The surface our binder covers lies near the N-terminus of cytochrome b-c1 complex subunit 7, a component of respiratory complex III. It is a largely helical stretch, where hydrophobic side chains sit among charged and polar ones. The structures and outcomes we discuss all come from computation, so treat them as plausible but untested.

Here is the target: MAYLIPRILSQRSETAARQLFKMNGYNRYGFYHDDLIGGYNNTINPTVAEAYRRLLIDKPEEHDQRVYRALRASQLKIRKEILPEDQWTTYEEDMTKGRYLQPYLRQIEEEEREKARFAVEE

And here is the starting design, a 63-residue minibinder: SKELEEVLKAFAALIKDYEKFLKEDGEKAKKSPEAREEFEEDADEWRFEMKQFADKIKELANQ

Folding the sequences together gives this model.
Amino acid sequence: MAYLIPRILSQRSETAARQLFKMNGYNRYGFYHDDLIGGYNNTINPTVAEAYRRLLIDKPEEHDQRVYRALRASQLKIRKEILPEDQWTTYEEDMTKGRYLQPYLRQIEEEEREKARFAVEE
Amino acid sequence: SKELEEVLKAFAALIKDYEKFLKEDGEKAKKSPEAREEFEEDADEWRFEMKQFADKIKELANQ
Repeated sequence: MAYLIPRILSQRSETAARQLFKMNGYNRYGFYHDDLIGGYNNTINPTVAEAYRRLLIDKPEEHDQRVYRALRASQLKIRKEILPEDQWTTYEEDMTKGRYLQPYLRQIEEEEREKARFAVEE
Repeated sequence: SKELEEVLKAFAALIKDYEKFLKEDGEKAKKSPEAREEFEEDADEWRFEMKQFADKIKELANQ
């Protein structure tokens, strides 16, 4: 679903992936891909909210860094500015650190699948 | 332009990736309802990415 890294990521050529990253533009605000899954109000989506709750428990510094990135980007967007280029998120960072929420989203999706299966099967 | 050339090259690469996906994952989709559902979700993601390239090409072509 829209919350998970598409499975096609591993099938997609490096050339296409890098160009998509350039075209998206969120790196100019210092965002990671996963920062954008919940938008401003990630508590509206219960799956995303639960993922961040698990992140806070497991890795509180990474959770706090996401909060900081969101605050910084909000100020930039209000002023219609972007970061200096030497501070932009790199493709390599985004493909690694930028996927920090995915383990939790995959856990939650699997748990929901199991609940649905047990409800049907008894 | 140089930017348009780079976008077109990357789009050609994505199209080849999509063709391989249709062939290989399309066959897997016949094996179970779960595989079919995954295939349809993945196909939506491929189409979304292709749309982003198409939109960018239109933008650059209007310059």

Two binder helices meet the target. On the first, Val7, Ala10, Ala13 and Leu14 lie along the target's helix, while Glu6 pairs with target Lys22. On the second, Trp46 and Phe53 supply aromatic contacts. Each candidate mutates the best design so far, which we call the parent.

## Candidate 1

Predicted binding after Asp17Gly, Glu45Leu and Phe53Trp is far worse than the parent's. The variant cannot be placed reliably, so we reason from the parent. There, Asp17 hydrogen-bonds to target Ser13, Glu45 rests against target Pro6 and Ile8, and Phe53 covers target Gln19, Leu20 and Met23. Glycine gives up side-chain hydrogen bonding and tends to loosen a helix, and tryptophan may be too bulky.

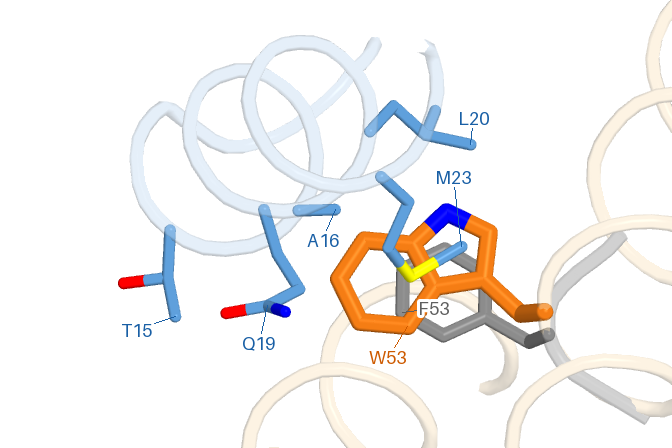
Phe53Trp laid onto the parent's pose near target Gln19, Leu20 and Met23, with the old side chain gray, the new one orange and target residues blue. Only one of the repeated predictions is pictured each time, with dashes for its possible hydrogen bonds; the text counts only contacts that most of the models share.

## Candidate 2

The variant with Leu14Pro, Glu38His and Glu49Lys shows a large predicted loss of affinity. Its position is uncertain too. Proline probably disrupts the first helix where Leu14 meets target Arg12 and Ala16. Lysine puts a positive charge where Glu49 pairs with that same arginine, and Glu38's contact with target Arg7 is also at stake.

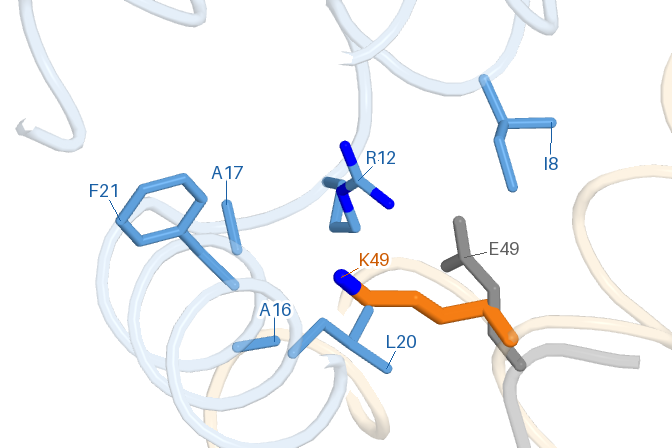
Glu49Lys laid onto the parent's pose near target Ile8, Arg12 and Leu20.

## Candidate 3

Under Glu45Asp and Phe53Glu, predicted affinity falls sharply. No dependable complex emerges. Aspartate has less reach toward target Pro6 and Ile8, and glutamate brings a charge to the greasy target pair Leu20 and Met23, which likely prefers a hydrophobic neighbor.

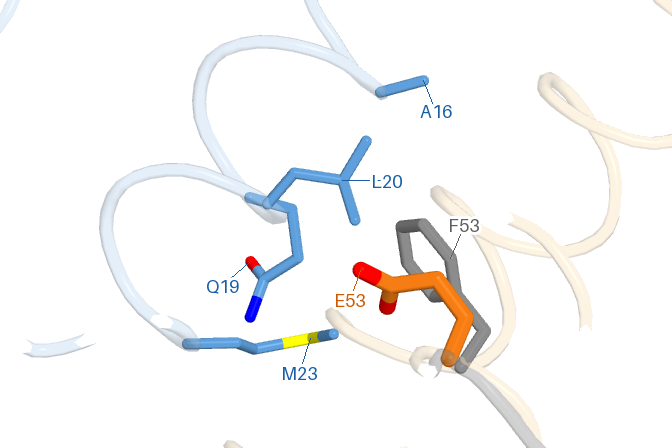
Phe53Glu laid onto the parent's pose near target Gln19, Leu20 and Met23.

## Candidate 4

Applied to the parent, Glu49Met and Lys56Arg favor binding in the model. Glu49 has a salt bridge to target Arg12 and touches target Ile8 and Leu20; methionine instead nestles among target Pro6, Leu9 and Leu20. Binder Asp25 takes over the arginine, and Trp46 gains target Leu9 and Ser13, although the bridge from Glu6 to target Lys22 drops out. Arg56 touches target Met23, as lysine does.

A flexible, nonpolar chain plausibly suits this hydrophobic patch, though we cannot separate the two mutations. Both carry forward.

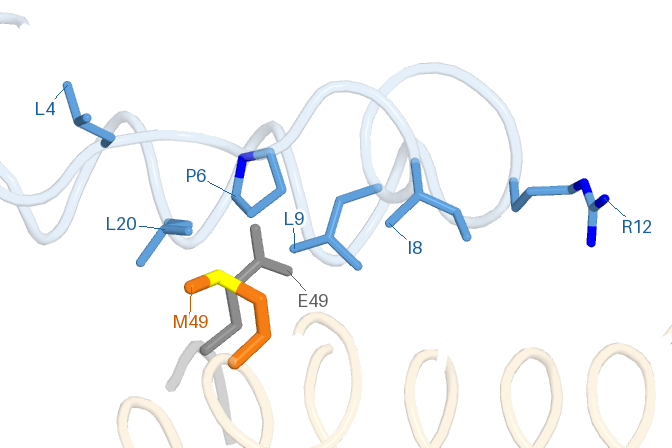
Glu49Met among target Pro6, Leu9, Arg12 and Leu20.

## Candidate 5

It seems that Glu5Ala, Glu41Arg and Gln52His, placed in the parent, are favorable to predicted binding. Gln52 only grazes target Leu20 and Met23, whereas histidine lies against target Tyr3, perhaps because one ring suits another. Binder Leu14 also picks up target Leu9. Positions 5 and 41 make no lasting contact before or after, so the contacts cannot explain any share they have. All three mutations join the parent.

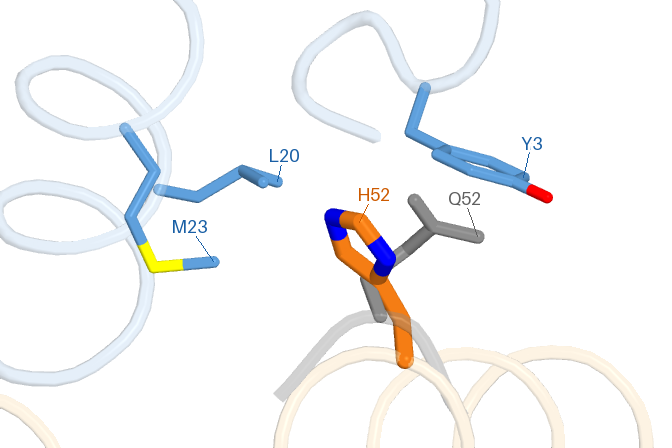
Gln52His with target Tyr3, Leu20 and Met23.

## Candidate 6

Binding after Leu8Arg, Met49Glu and His52Gln is predicted to be much worse than the parent's. Binder positions 49 and 52 revert to their starting residues, and both leave target Tyr3. Glu49 also gives up target Pro6 and Leu9 and reclaims target Arg12, which Asp25 loses. Position 8 stays off the interface. The restored salt bridge apparently cannot make up for the lost packing.

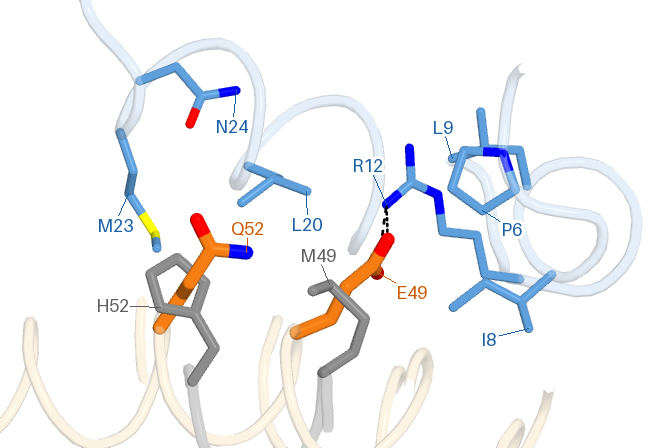
Met49Glu and His52Gln near target Pro6, Leu9, Arg12 and Leu20.

## Candidate 7

Phe48Met with Phe53Ile gives a large loss in predicted affinity. Methionine keeps position 48's contact with target Tyr3. Isoleucine keeps target Ala16, Leu20 and Met23 but misses Gln19, and binder Leu14 loses target Leu9. These are modest shifts for such a drop; perhaps a branched chain covers the target's helix less well than a flat ring.

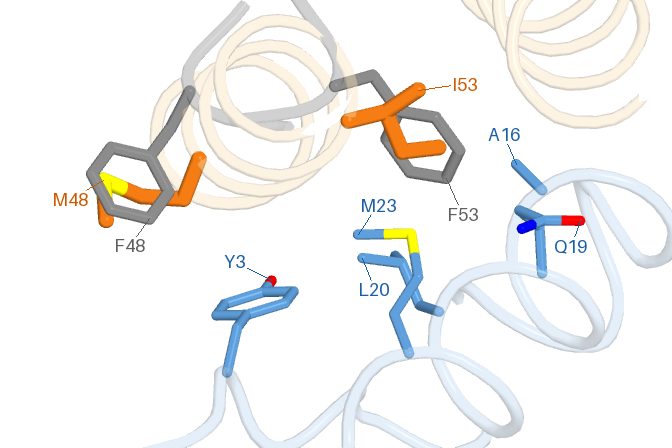
Phe53Ile and Phe48Met with target Tyr3, Ala16, Gln19, Leu20 and Met23.

## Candidate 8

Under Phe21Met, Asp25Glu and Arg56Met, computed affinity moves steeply downward. The model cannot settle on a placement. In the parent, Phe21 brushes target Arg12, Asp25 pairs with it, and Arg56 leans on target Met23. Glutamate keeps the charge and methionine could still pack, so the contacts offer no clear explanation.

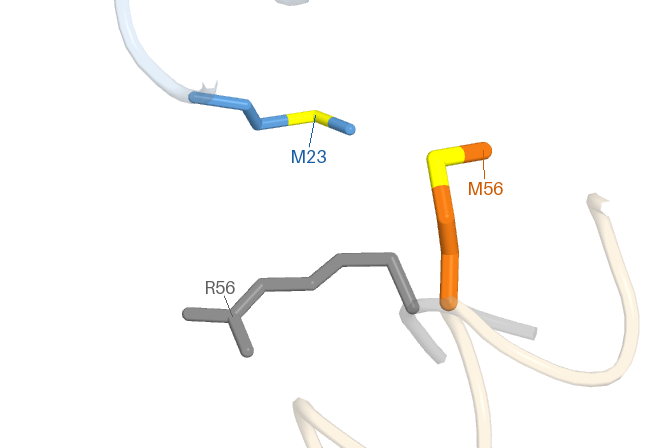
Arg56Met laid onto the parent's pose beside target Met23.

## Candidate 9

Applied to the parent, Leu14Asn and Phe53Ile strongly disfavor predicted binding. Asn14 keeps target Ala16 but trades target Leu9 for a hydrogen bond to Ser13. Of the target residues under Phe53, isoleucine now retains only Leu20. The new hydrogen bond seems poor compensation for thinner hydrophobic packing on both helices.

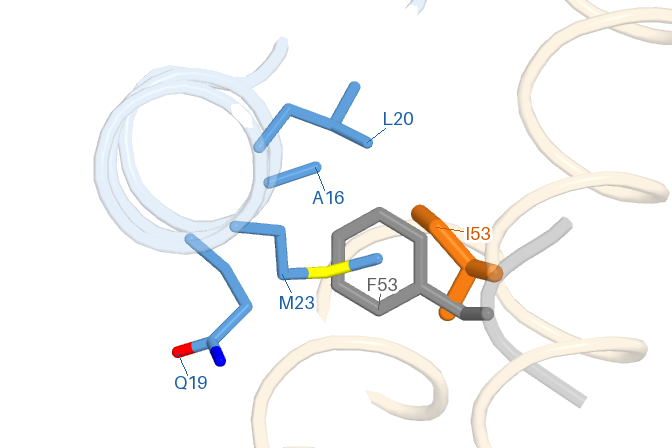
Phe53Ile near target Ala16, Gln19, Leu20 and Met23.

## Candidate 10

Ala10Met, Trp46Gln and Arg56Ile appear highly unfavorable to binding in the model. The binder relocates altogether. Met10 leaves target Gln19 for Tyr68, Leu71 and Arg72, and Ile56 leaves target Met23 for Val67. Where Trp46 spans target Ile8, Arg12 and Ser13, glutamine finds target Ser74 and Ile78. Losing the broad indole ring may help unseat the binder.

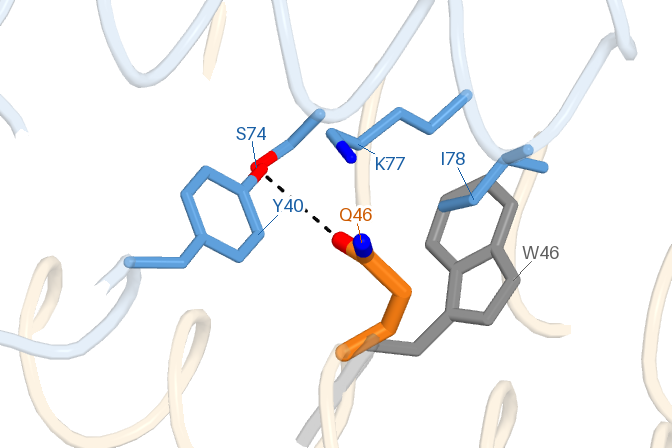
Trp46Gln near target Ser74 and Ile78, with the parent laid onto the new pose.

## Candidate 11

Expected binding after Ala10Glu, Glu45Gln and Arg56Met is far below the parent's. We get no trustworthy placement. Ala10 sits against target Gln19, where glutamate may not fit. The other mutations remove charges beside target Pro6 and Ile8 and beside target Met23, with unclear effect.

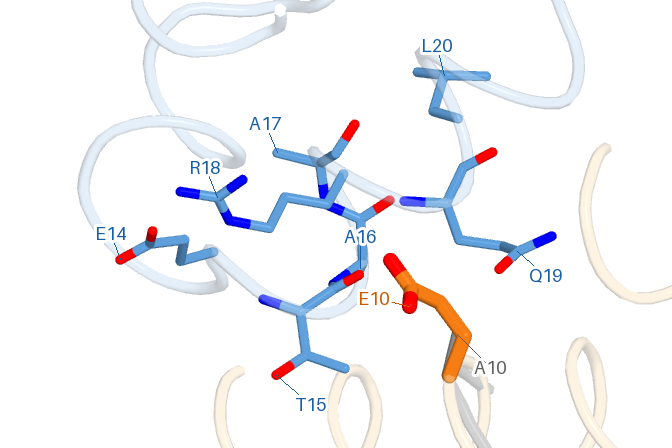
Ala10Glu laid onto the parent's pose near target Thr15, Ala16 and Gln19.

## Candidate 12

The Val7Gln and Asp17Gln variant brings a large predicted affinity loss. Its binding mode is unresolved. Val7 offers target Gln19 a compact nonpolar surface, and Asp17 hydrogen-bonds to target Ser13. Glutamine is longer than either and may spoil both fits.

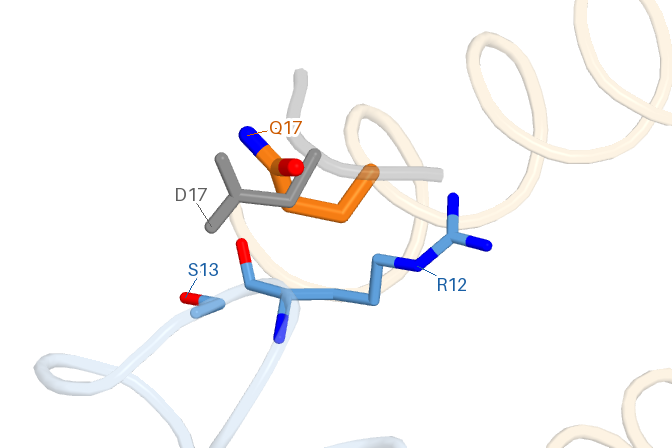
Asp17Gln beside target Arg12 and Ser13.

## Candidate 13

With Glu6Arg and Ala10His, predicted affinity drops a long way. Again, the placement is doubtful. In this parent Glu6 once more pairs with target Lys22, which would likely repel arginine, and histidine may crowd the spot where Ala10 meets target Gln19.

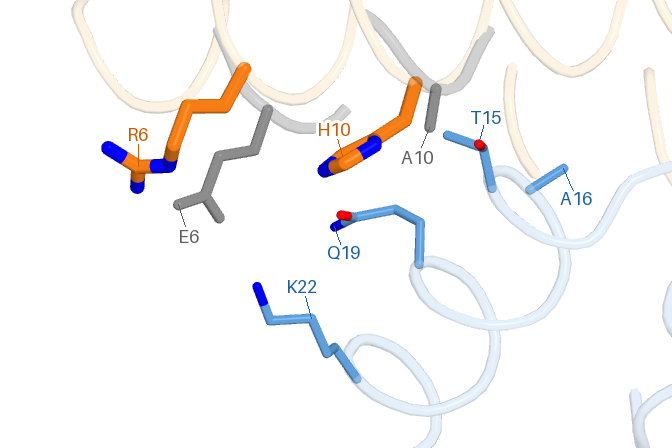
Ala10His and Glu6Arg laid onto the parent's pose near target Gln19 and Lys22.

## Candidate 14

Applied to the parent, Glu6Asp and Phe48Leu are roughly neutral for predicted binding. The shorter Asp6 loses the salt bridge to target Lys22 and just skims target Gln19, while leucine preserves the contact with target Tyr3. Unless the effects cancel, neither that bridge nor a ring at position 48 is essential. The parent stays.

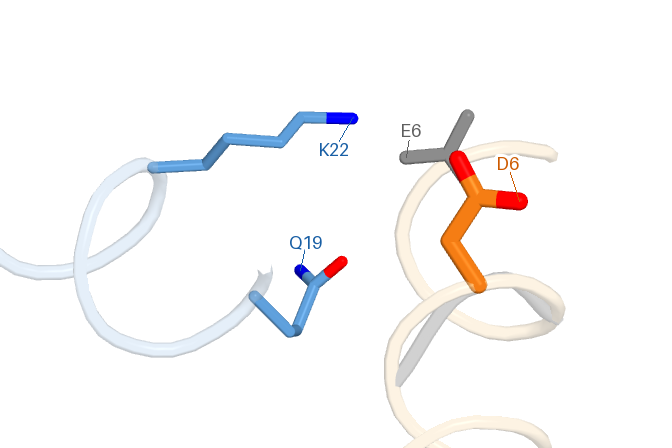
Glu6Asp near target Gln19 and Lys22.

## Candidate 15

It seems that Ala10Lys, Phe48Val and Phe53Val are very unfavorable to modelled binding. No convincing arrangement is found. Lysine adds bulk beside target Gln19, while the short valines probably leave target Tyr3, Leu20 and Met23 less covered than the phenylalanines do.

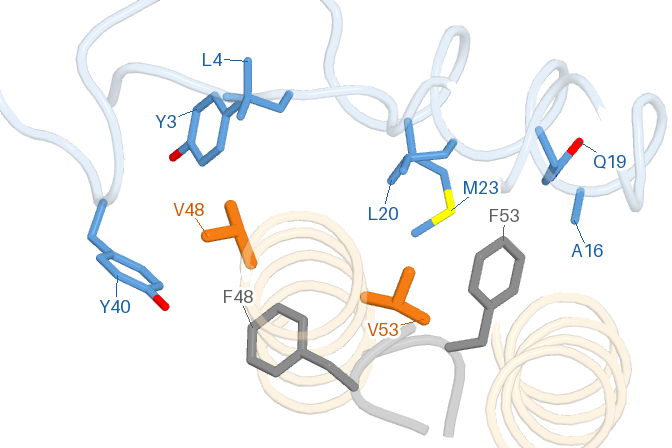
Phe53Val and Phe48Val with target Tyr3, Gln19, Leu20 and Met23.

## Candidate 16

Binding after Leu14Gln and Asp17Trp is computed to be much poorer than the parent's. We cannot say where the variant sits. Glutamine brings polarity to Leu14's seat between target Leu9 and Ala16, and tryptophan is an unlikely substitute for the small carboxylate bonded to target Ser13.

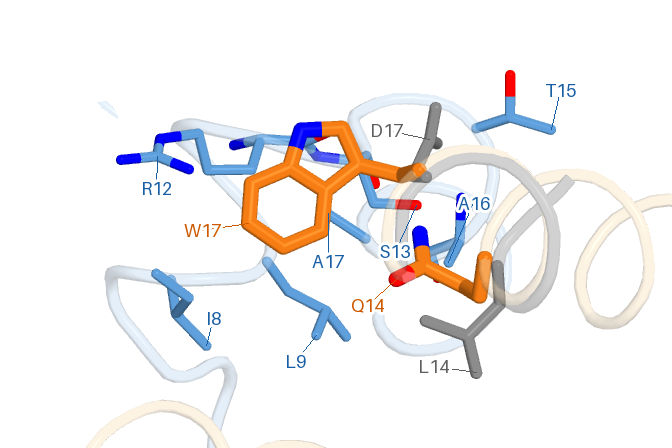
Leu14Gln and Asp17Trp laid onto the parent's pose near target Leu9, Ser13 and Ala16.

## Candidate 17

Leu14Asp, Asp44Ala and His52Met lead to a large predicted loss of affinity. The binder shifts. Asp14 keeps target Ala16, loses target Leu9 and pairs with target Arg12, while Asp25's bridge disappears. Met52 leaves target Tyr3 for Leu20, and position 44 stays out of contact. As in candidate 6, a replacement salt bridge does not appear to offset lost packing.

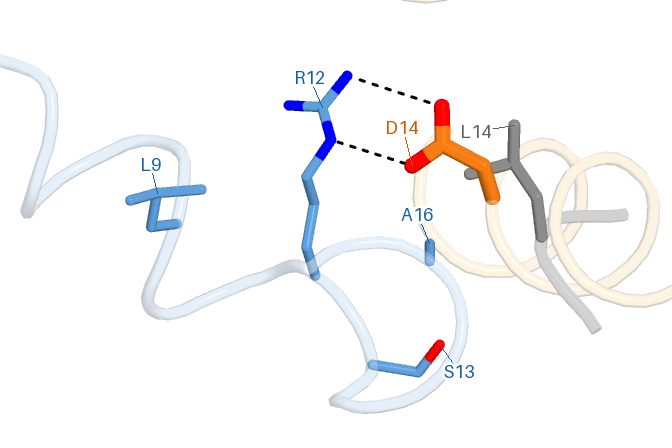
Leu14Asp among target Leu9, Arg12, Ser13 and Ala16.

## Candidate 18

Under Ala10Gln and His52Asp, expected affinity moves far downward. The model gives no reliable complex. Glutamine again enlarges the residue facing target Gln19, and aspartate removes the ring beside target Tyr3; either could be responsible.

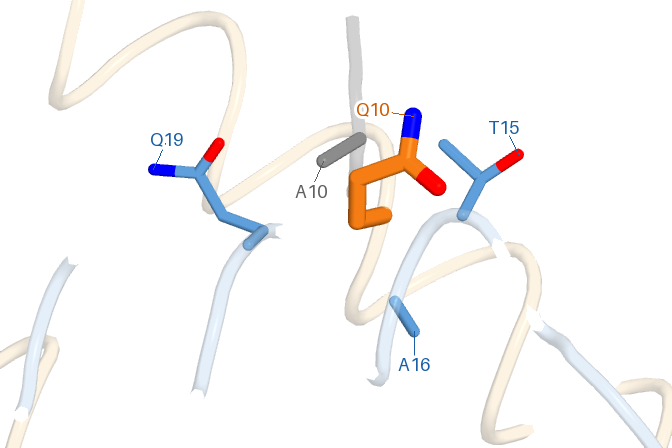
Ala10Gln near target Thr15, Ala16 and Gln19.

## What this target wants

The best design is candidate 5, carrying Glu5Ala, Glu41Arg, Glu49Met, Gln52His and Lys56Arg. Its predicted binding is far better than the starting design's, and its interface is modelled with confidence.

Here is its sequence: SKELAEVLKAFAALIKDYEKFLKEDGEKAKKSPEAREEFERDADEWRFMMKHFADRIKELANQ

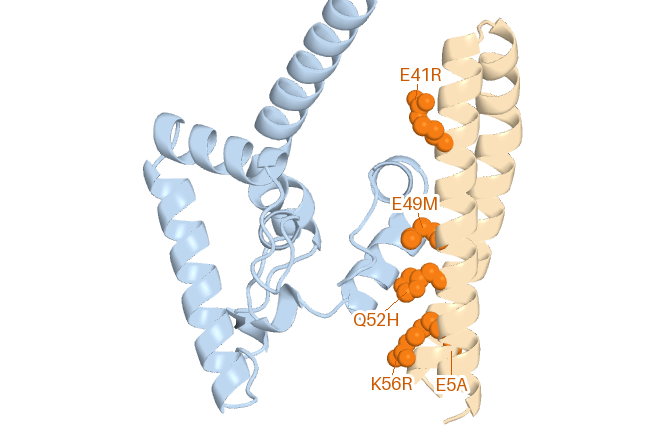
The final complex, with the target pale blue, the binder pale orange and the side chains that differ from the start as orange spheres.

Mutations always come in groups here, so preferences at single positions are inferences. On the second helix, the predictions favor a broad, mostly nonpolar face: Met49 against target Tyr3, Pro6 and Leu9, Trp46 over target Ile8, Arg12 and Ser13, and Phe53 across target Ala16, Gln19, Leu20 and Met23. Target Tyr3 is also flanked by the His52 ring and a hydrophobic residue at 48, either phenylalanine or leucine. Arg56 lies along target Met23.

On the first helix, they favor compact Val7 and Ala10 against target Gln19, and hydrophobic Leu14 between target Leu9 and Ala16. The polar partners are Asp17 for target Ser13 and Asp25 for target Arg12, while Glu6's bridge to target Lys22 looks dispensable.

The predictions argue against enlarging Ala10, replacing Phe53 or Asp17, putting proline or a polar residue at 14, or a charge at 49. Above all, they disfavor trading hydrophobic contact around target Tyr3 and Leu9 for a different salt bridge to target Arg12.